Researcher: The target is a bacterial cupin domain-containing protein: MQGILFTRAKAEQKRVEQEWGSLTWLASKELTKSDDITVGLVVIKKGQSNPRHIHGNCSEVIHLQKGRLKHFVDKDFVFMEPGDTLVVPTGVDHYALNIGDEDAVMIVAYPSGQRHFQAVP

The starting nanobody, numbered sequentially, is: EVQLVESGGGLVQAGGFLRLSCELRGSTFDDVSSAWFRQAPGKEREFVAGMNLGPAYAEFVKGRFTISRDNAKSTVYLQMSSLKPEDTAIYFCARANGYGDVYFRDSFKYWGRGTQVTVSS

Modelled complex:
């Protein structure tokens, strides 16, 4: 079979928990042998932020499914509601604050099978 | 040469405790990402716990393990409690420069030789 099914159950077994939320990887070079794409599900808890960071080798597409975010990009910010999509260029620092009254859930995609991540203290 | 030296593995009964240590030798770089991975016979190496700016844990850890760092000793620890037979594996320490991803094995440049943890029923 030329397709690869990566089930929800398998992805959730590999979920990474953090104090601010969680990351669940859905596709990547490591998980699905996808050399040219990474897909993740990011949860940001009510009132929390993920860390400020950059991706040095790829851009990022962020699609908000649930919640409300104030998304900081470089020196600016935008508000995001469910259904909104934000694209962050390569090397641009960013992070999101959950300004809603529930957990925020976003799908993220990167045009690299192994996206780089660098936190900015 | 940069070396990672794990210690603290051994045989322990279910419900028991172990503290793994990972000392970085041959370098003094302070801003590193650190992680513990494990590999049981016949299985792939899997993420257990990691630390860049803050701690991250695999879902199966569920509060049983705590990662910590002593920068003065260039050492990372994994405090393991409530150990189960399913935790039996070789535990590997991994380190990388900067505050990168801690849950993908390809993010790490330096690896230890591993320390055996065996949990008897």
């Amino acid at each position: 079979m030329q397709g690869i099914l990566f089930t929800r159950a398998k992805a959730e077994q590999k979920r990474v928990e953090q104090e601010w939320g969680s990351l669940t990887w859905l596709a990547s070079k490591e998980l699905t042998k996808s050399d040219d794409i990474t897909v993740g599900l990011v949860v940001i808890k009510k009132g929390q932020s993920n860390p400020r960071h950059i991706h040095g080798n790829c851009s990022e597409v962020i699609h908000l499914q649930k919640g409300r975010l104030k998304h900081f990009v470089d020196k600016d910010f935008v508000f995001m509601e469910p259904g909104d999509t934000l694209v962050v260029p390569t090397g641009v620092d960013h992070y999101a604050l959950n300004i809603g009254d529930e957990d925020a859930v976003m799908i993220v995609a990167y045009p690299s099978g192994q996206r780089h991540f660098q936190a900015v203290p | 040469e940069v070396q990672l030296v794990e210690s603290g593995g051994g045989l322990v009964q279910a419900g028991g405790f172990l503290r793994l240590s990972c000392e970085l030798r041959g370098s003094t770089f302070d801003d590193v990402s650190s992680a513990w991975f494990r590999q049981a016979p016949g299985k792939e190496r899997e993420f257990v716990a990691g630390m860049n700016l803050g701690p991250a844990y695999a879902e199966f850890v569920k509060g049983r393990f705590t990662i910590s760092r002593d920068n003065a000793k260039s050492t990372v620890y994994l405090q393991m409690s409530s150990l189960k037979p399913e935790d039996t594996a070789i535990y590997f320490c991994a380190r990388a420069n900067g505050y990168g991803d801690v849950y993908f094995r390809d993010s790490f440049k330096y690896w230890g030789r591993g320390t055996q943890v065996t949990v008897s029923s």

Modeller: Every structure here is computed, and each effect on binding reflects a calculated interface score rather than an experiment.

Researcher: What happens with N52D/Y99I/G100R? The binder's Y99 lies against the target's A119 and P121, with a backbone hydrogen bond to A119. N52 grazes target F117, and G100 brushes F117 and Q118.

Modeller: The variant ranks far lower than the start, our reference, and has no reliable placement. Losing the broad ring or crowding an arginine into glycine's space could be responsible.

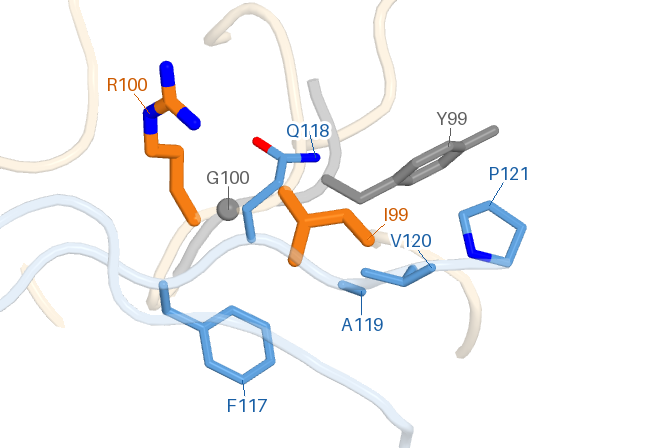
Y99I/G100R laid onto the earlier pose near target F117, A119 and P121, with old side chains gray, new ones orange and target residues blue. Here and below, any dashes link polar atoms that lie close in one sampled model; the discussion ignores those that don't recur across predictions.

Researcher: And Y103D/D106L, both in CDR3? Y103 contacts target V16 and W25 and hydrogen-bonds to R115, while D106 meets Q114 through packing and a backbone hydrogen bond.

Modeller: Predicted binding is sharply reduced, leaving the pose uncertain. Aspartate probably suits the hydrophobic V16/W25 patch poorly, and leucine brings a greasy group to polar Q114.

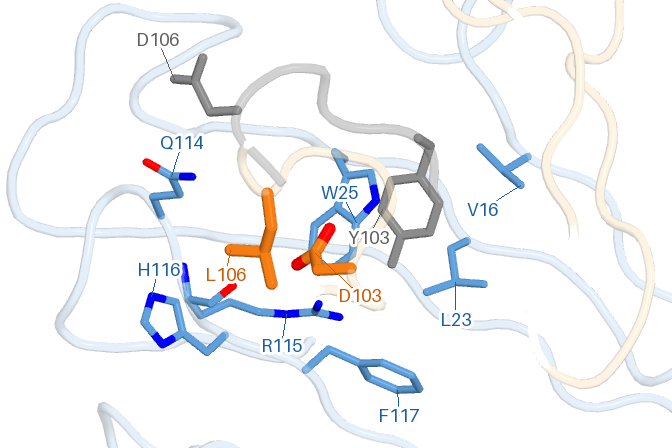
Y103D/D106L overlaid on the earlier pose beside target V16, W25, Q114 and R115.

Researcher: Y99W/Y103I/D106E changes the binder's ring at A119 and P121, its ring at V16 and W25, and its acid at Q114.

Modeller: It is much inferior by the score, without a dependable pose. Each swap keeps some of the original chemistry, so shape may matter, though the three effects cannot be separated.

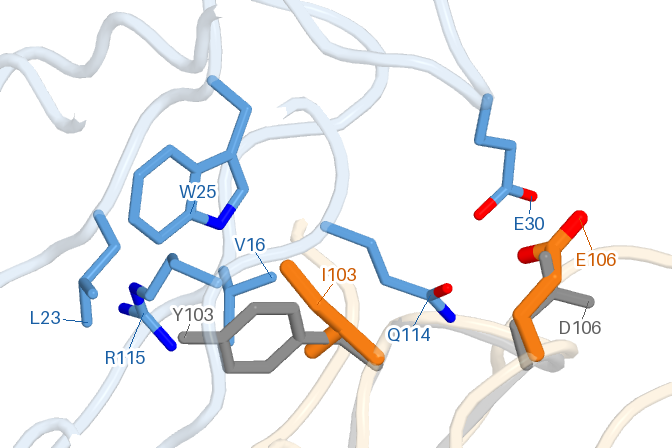
Y103I/D106E near target V16, W25 and Q114.

Researcher: What about A58I/D101G? A58 in CDR2 only skims target R15, and D101 forms a salt bridge with target R115 while resting against F117.

Modeller: This pair is predicted to destabilize the complex greatly, and no arrangement is trustworthy. Glycine removes the charge partner for R115 and may loosen the loop, although the isoleucine could contribute too.

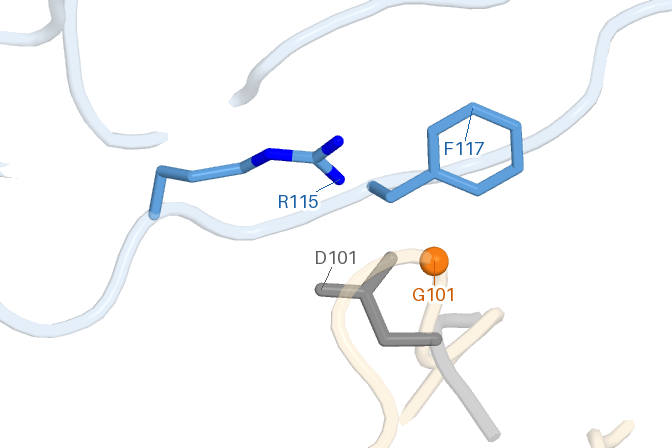
D101G beside target R115 and F117.

Researcher: A58L/Y103F/D106S alters the alanine near target R15, the tyrosine touching V16, W25 and R115, and the aspartate at Q114. How does it fare?

Modeller: Predicted binding is improved, making this the new reference. L58 reaches target K14. F103 contacts V16 and L23, giving up the R115 bond. S106 hydrogen-bonds to Q114 and, through backbone, to E30. Elsewhere, binder E59 settles against E17, binder K62 approaches the like-charged K45, and Y99 loses A119 and P121. Removing an acid near the target's acidic E30 may help, but no swap can claim the gain alone.

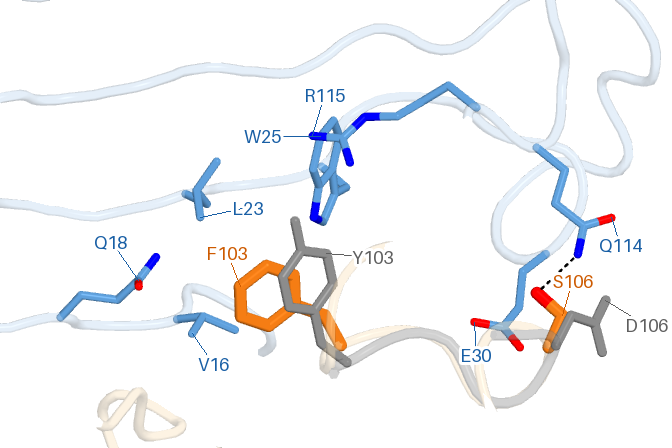
Y103F/D106S among target V16, L23, W25, E30 and Q114.

Researcher: What does G100V/S107D do? In this reference, G100 shares a backbone hydrogen bond with target F117, while S107 has no lasting contact.

Modeller: It ranks lower. V100 merely grazes F117 and D107 brushes Q114, while binder V102 gains contact with W25. The lost backbone bond may outweigh that addition.

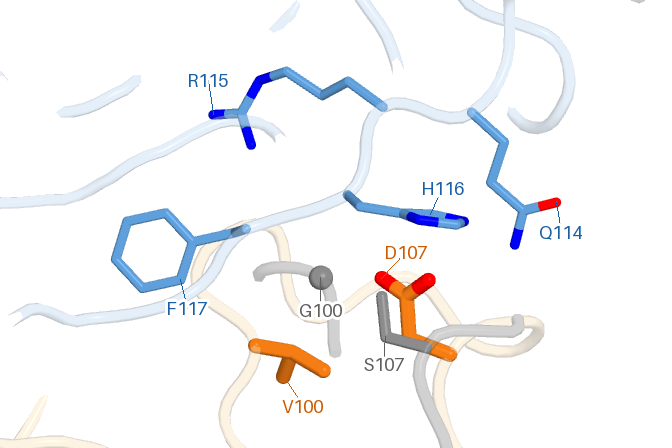
G100V/S107D near target Q114 and F117.

Researcher: And R105S/S107D? R105 makes a backbone hydrogen bond to target E30, and S107 is again free of steady contact.

Modeller: Predicted binding is essentially unchanged, so the reference stays. S105 keeps the backbone bond and adds a side-chain bond to E30, while D107 hardly reaches Q114. Hydrogen bonding seems to matter more at 105 than positive charge.

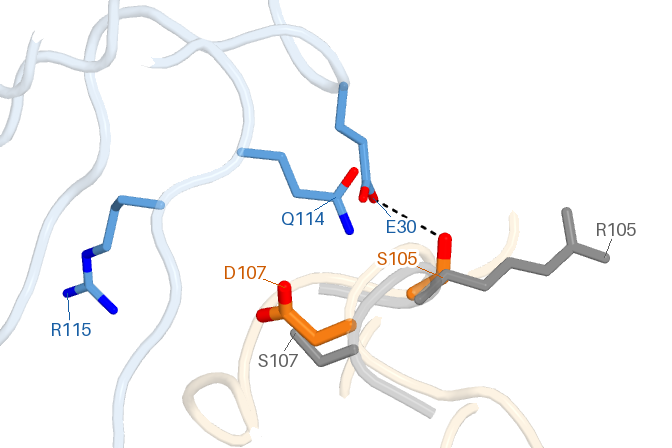
R105S/S107D beside target E30 and Q114.

Researcher: D101T/F103I replaces the acid at target R115 and F117, along with the ring on V16 and L23. What follows?

Modeller: The variant is markedly inferior by the score, and its position is unresolved. Threonine cannot form the salt bridge, and branched isoleucine lacks a flat aromatic face. Either could explain the drop.

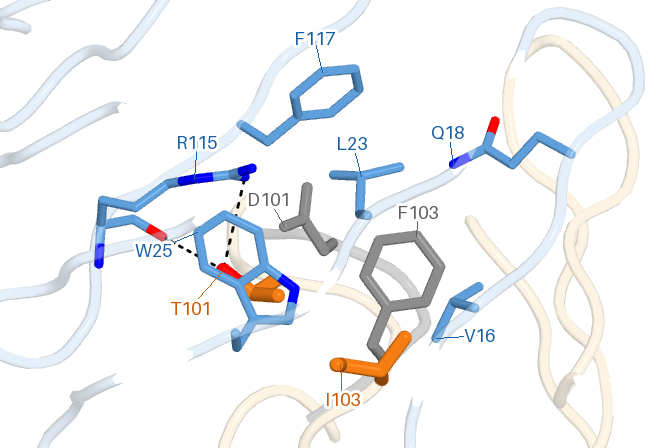
D101T/F103I near target V16, L23, R115 and F117.

Researcher: How about S34V/G100V? S34 in CDR1 has no persistent target contact, and G100 has its backbone bond to F117.

Modeller: These swaps are predicted to stabilize the complex greatly, and both enter the reference. V34 still has no steady contact, and V100 just brushes F117 and Q118. However, binder Y99 regains its packing on A119 and P121 and its backbone bond to A119. Since G100V fared worse alongside S107D, V34 may help indirectly, perhaps by supporting CDR3. Their own contacts don't explain the gain.

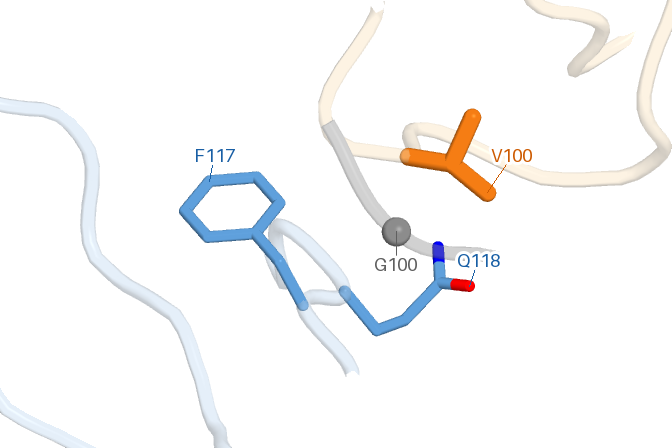
G100V by target F117 and Q118, with the old binder laid onto the new pose.

Researcher: What comes of L58A/R105S? L58 leans on target K14, and R105 now lies against E30 as well as making its backbone bond.

Modeller: The two designs rank about level, and the reference is kept. A58 only skims R15, while S105 bonds to E30 through backbone and side chain. Binder E59 and K62 lose their packing on E17, and the K62 salt bridge to it goes too. Those contacts appear dispensable, unless the serine compensates.

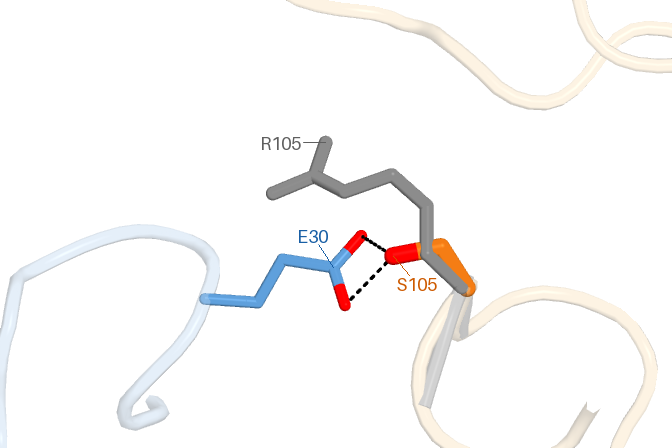
R105S next to target E30.

Researcher: Take E59Y/F103I. E59 contacts target R15 and acidic E17, holding R15 by a salt bridge and a backbone bond. F103 now touches K14, V16, W25 and L31.

Modeller: Predicted binding is greatly reduced. Y59 keeps the backbone bond and spreads across E12, Q13, R15 and E17, but the salt bridge is gone. I103 retains only V16 and W25. Tyrosine's wider contact apparently cannot make up for the lost charge pair, the lost ring at 103, or both.

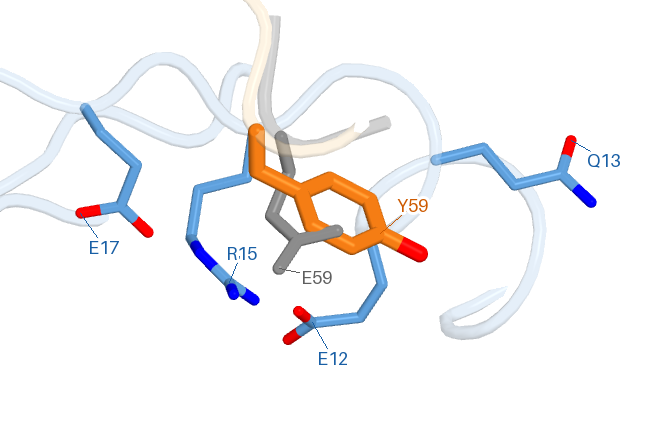
E59Y beside target E12, Q13, R15 and E17.

Researcher: And Y57H/F103L/F104W? Y57 pairs backbone to backbone with target E17, F103 covers the V16/W25 patch, and F104 rests on W25, S28 and E30.

Modeller: This one ranks far below the reference, with no credible pose. Histidine could in principle keep a backbone bond, so I suspect the altered shapes around W25, where leucine offers less surface and tryptophan needs more room.

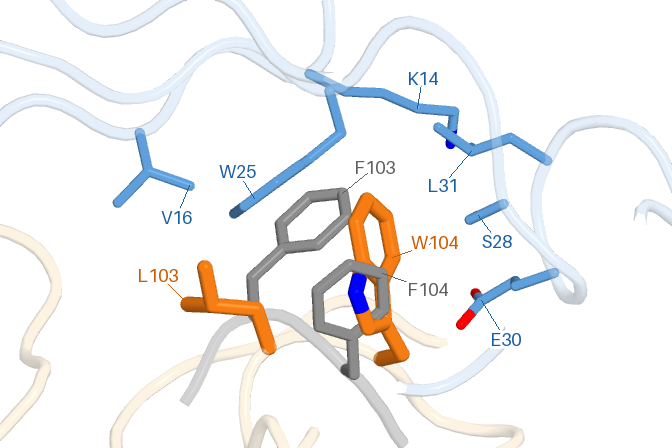
F103L/F104W near target V16, W25, S28 and E30.

Researcher: What about L58W/S106K? L58 touches target K14, and S106 hydrogen-bonds to E30 and Q114.

Modeller: A large destabilization of the complex is predicted. W58 keeps K14 and adds a hydrogen bond to the backbone of Q13. K106 only lies against Q114, losing serine's bonds, and binder R105 loses its backbone bond to E30. Although its charge complements E30, lysine may be too long for this polar network.

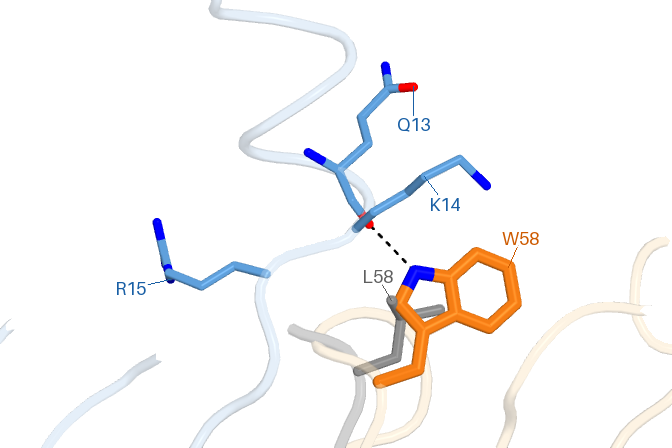
L58W beside target Q13, K14 and R15.

Researcher: How does P55L/Y99P compare? P55 lightly touches target E17, Q18 and E19, and Y99 holds A119 and P121.

Modeller: By the score it is far inferior, and its placement is doubtful. Proline at 99 removes both the ring and the backbone NH, plausibly disrupting the A119 contact. Replacing proline at 55 might also reshape CDR2.

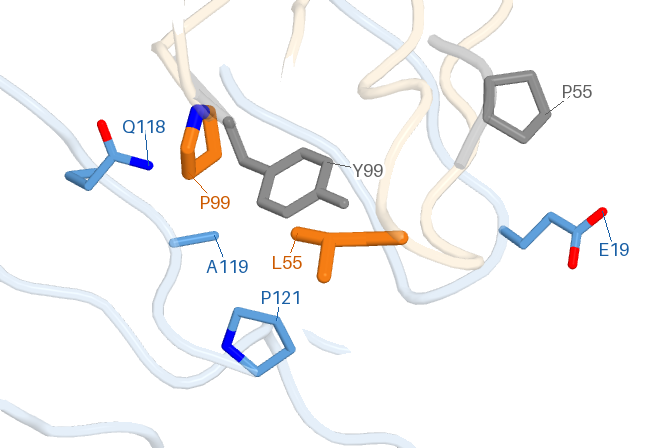
P55L/Y99P superimposed on the earlier pose near target E19, A119 and P121.

Researcher: And Y99T/D101F/F103W? Those binder residues currently meet target A119 and P121, R115 and F117, and the V16/W25 patch, respectively.

Modeller: Predicted binding is reduced substantially, with no convincing pose. Threonine covers less surface, phenylalanine cannot pair with the charge of R115, and tryptophan may overfill the patch. Any of these could be responsible.

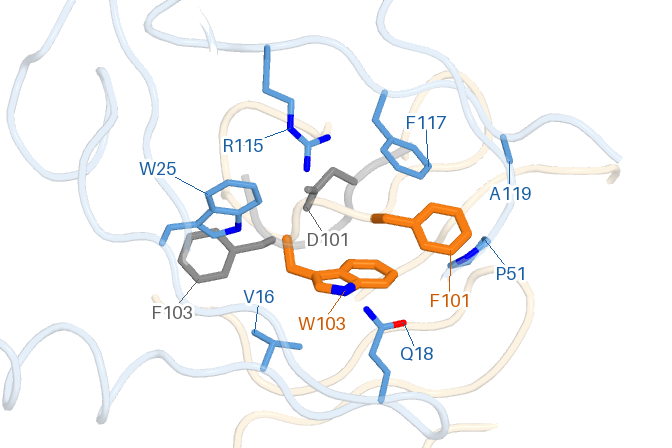
D101F/F103W among target V16, W25, R115 and F117.

Researcher: Which design comes out best?

Modeller: The one carrying S34V/A58L/G100V/Y103F/D106S, which ranks far higher than the start and has a confidently predicted interface: EVQLVESGGGLVQAGGFLRLSCELRGSTFDDVSVAWFRQAPGKEREFVAGMNLGPAYLEFVKGRFTISRDNAKSTVYLQMSSLKPEDTAIYFCARANGYVDVFFRSSFKYWGRGTQVTVSS

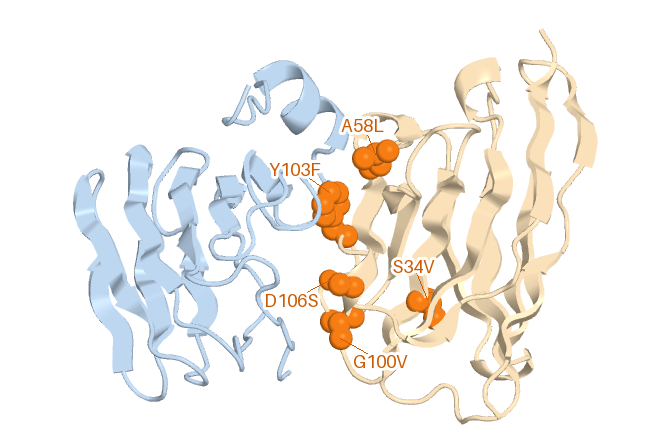
The final complex, with the target pale blue, the binder pale orange and side chains that differ from the start as orange spheres.

Researcher: What does this target want from a binder?

Modeller: The predictions favor phenylalanines at binder 103 and 104 around target W25, with F103 also covering V16 and L31. They favor Y99 against A119 and P121, acidic D101 opposite R115, and acidic E59 opposite R15. A small polar serine suits 106, between E30 and Q114, and valines at 34 and 100 are favored together.

The final model also has backbone bonds from binder 57 and 59 to target E17 and R15. Its framework takes part too, with F47 on V16 and salt bridges from E46 to K14 and K62 to E17. Binder 58 seems to accept alanine or leucine, and 105 arginine or serine.

The predictions argue against removing the acids at 59 and 101, replacing Y99, putting a non-aromatic residue or tryptophan at 103, or placing a long side chain at 106. Because every variant combines swaps, these preferences remain inferences.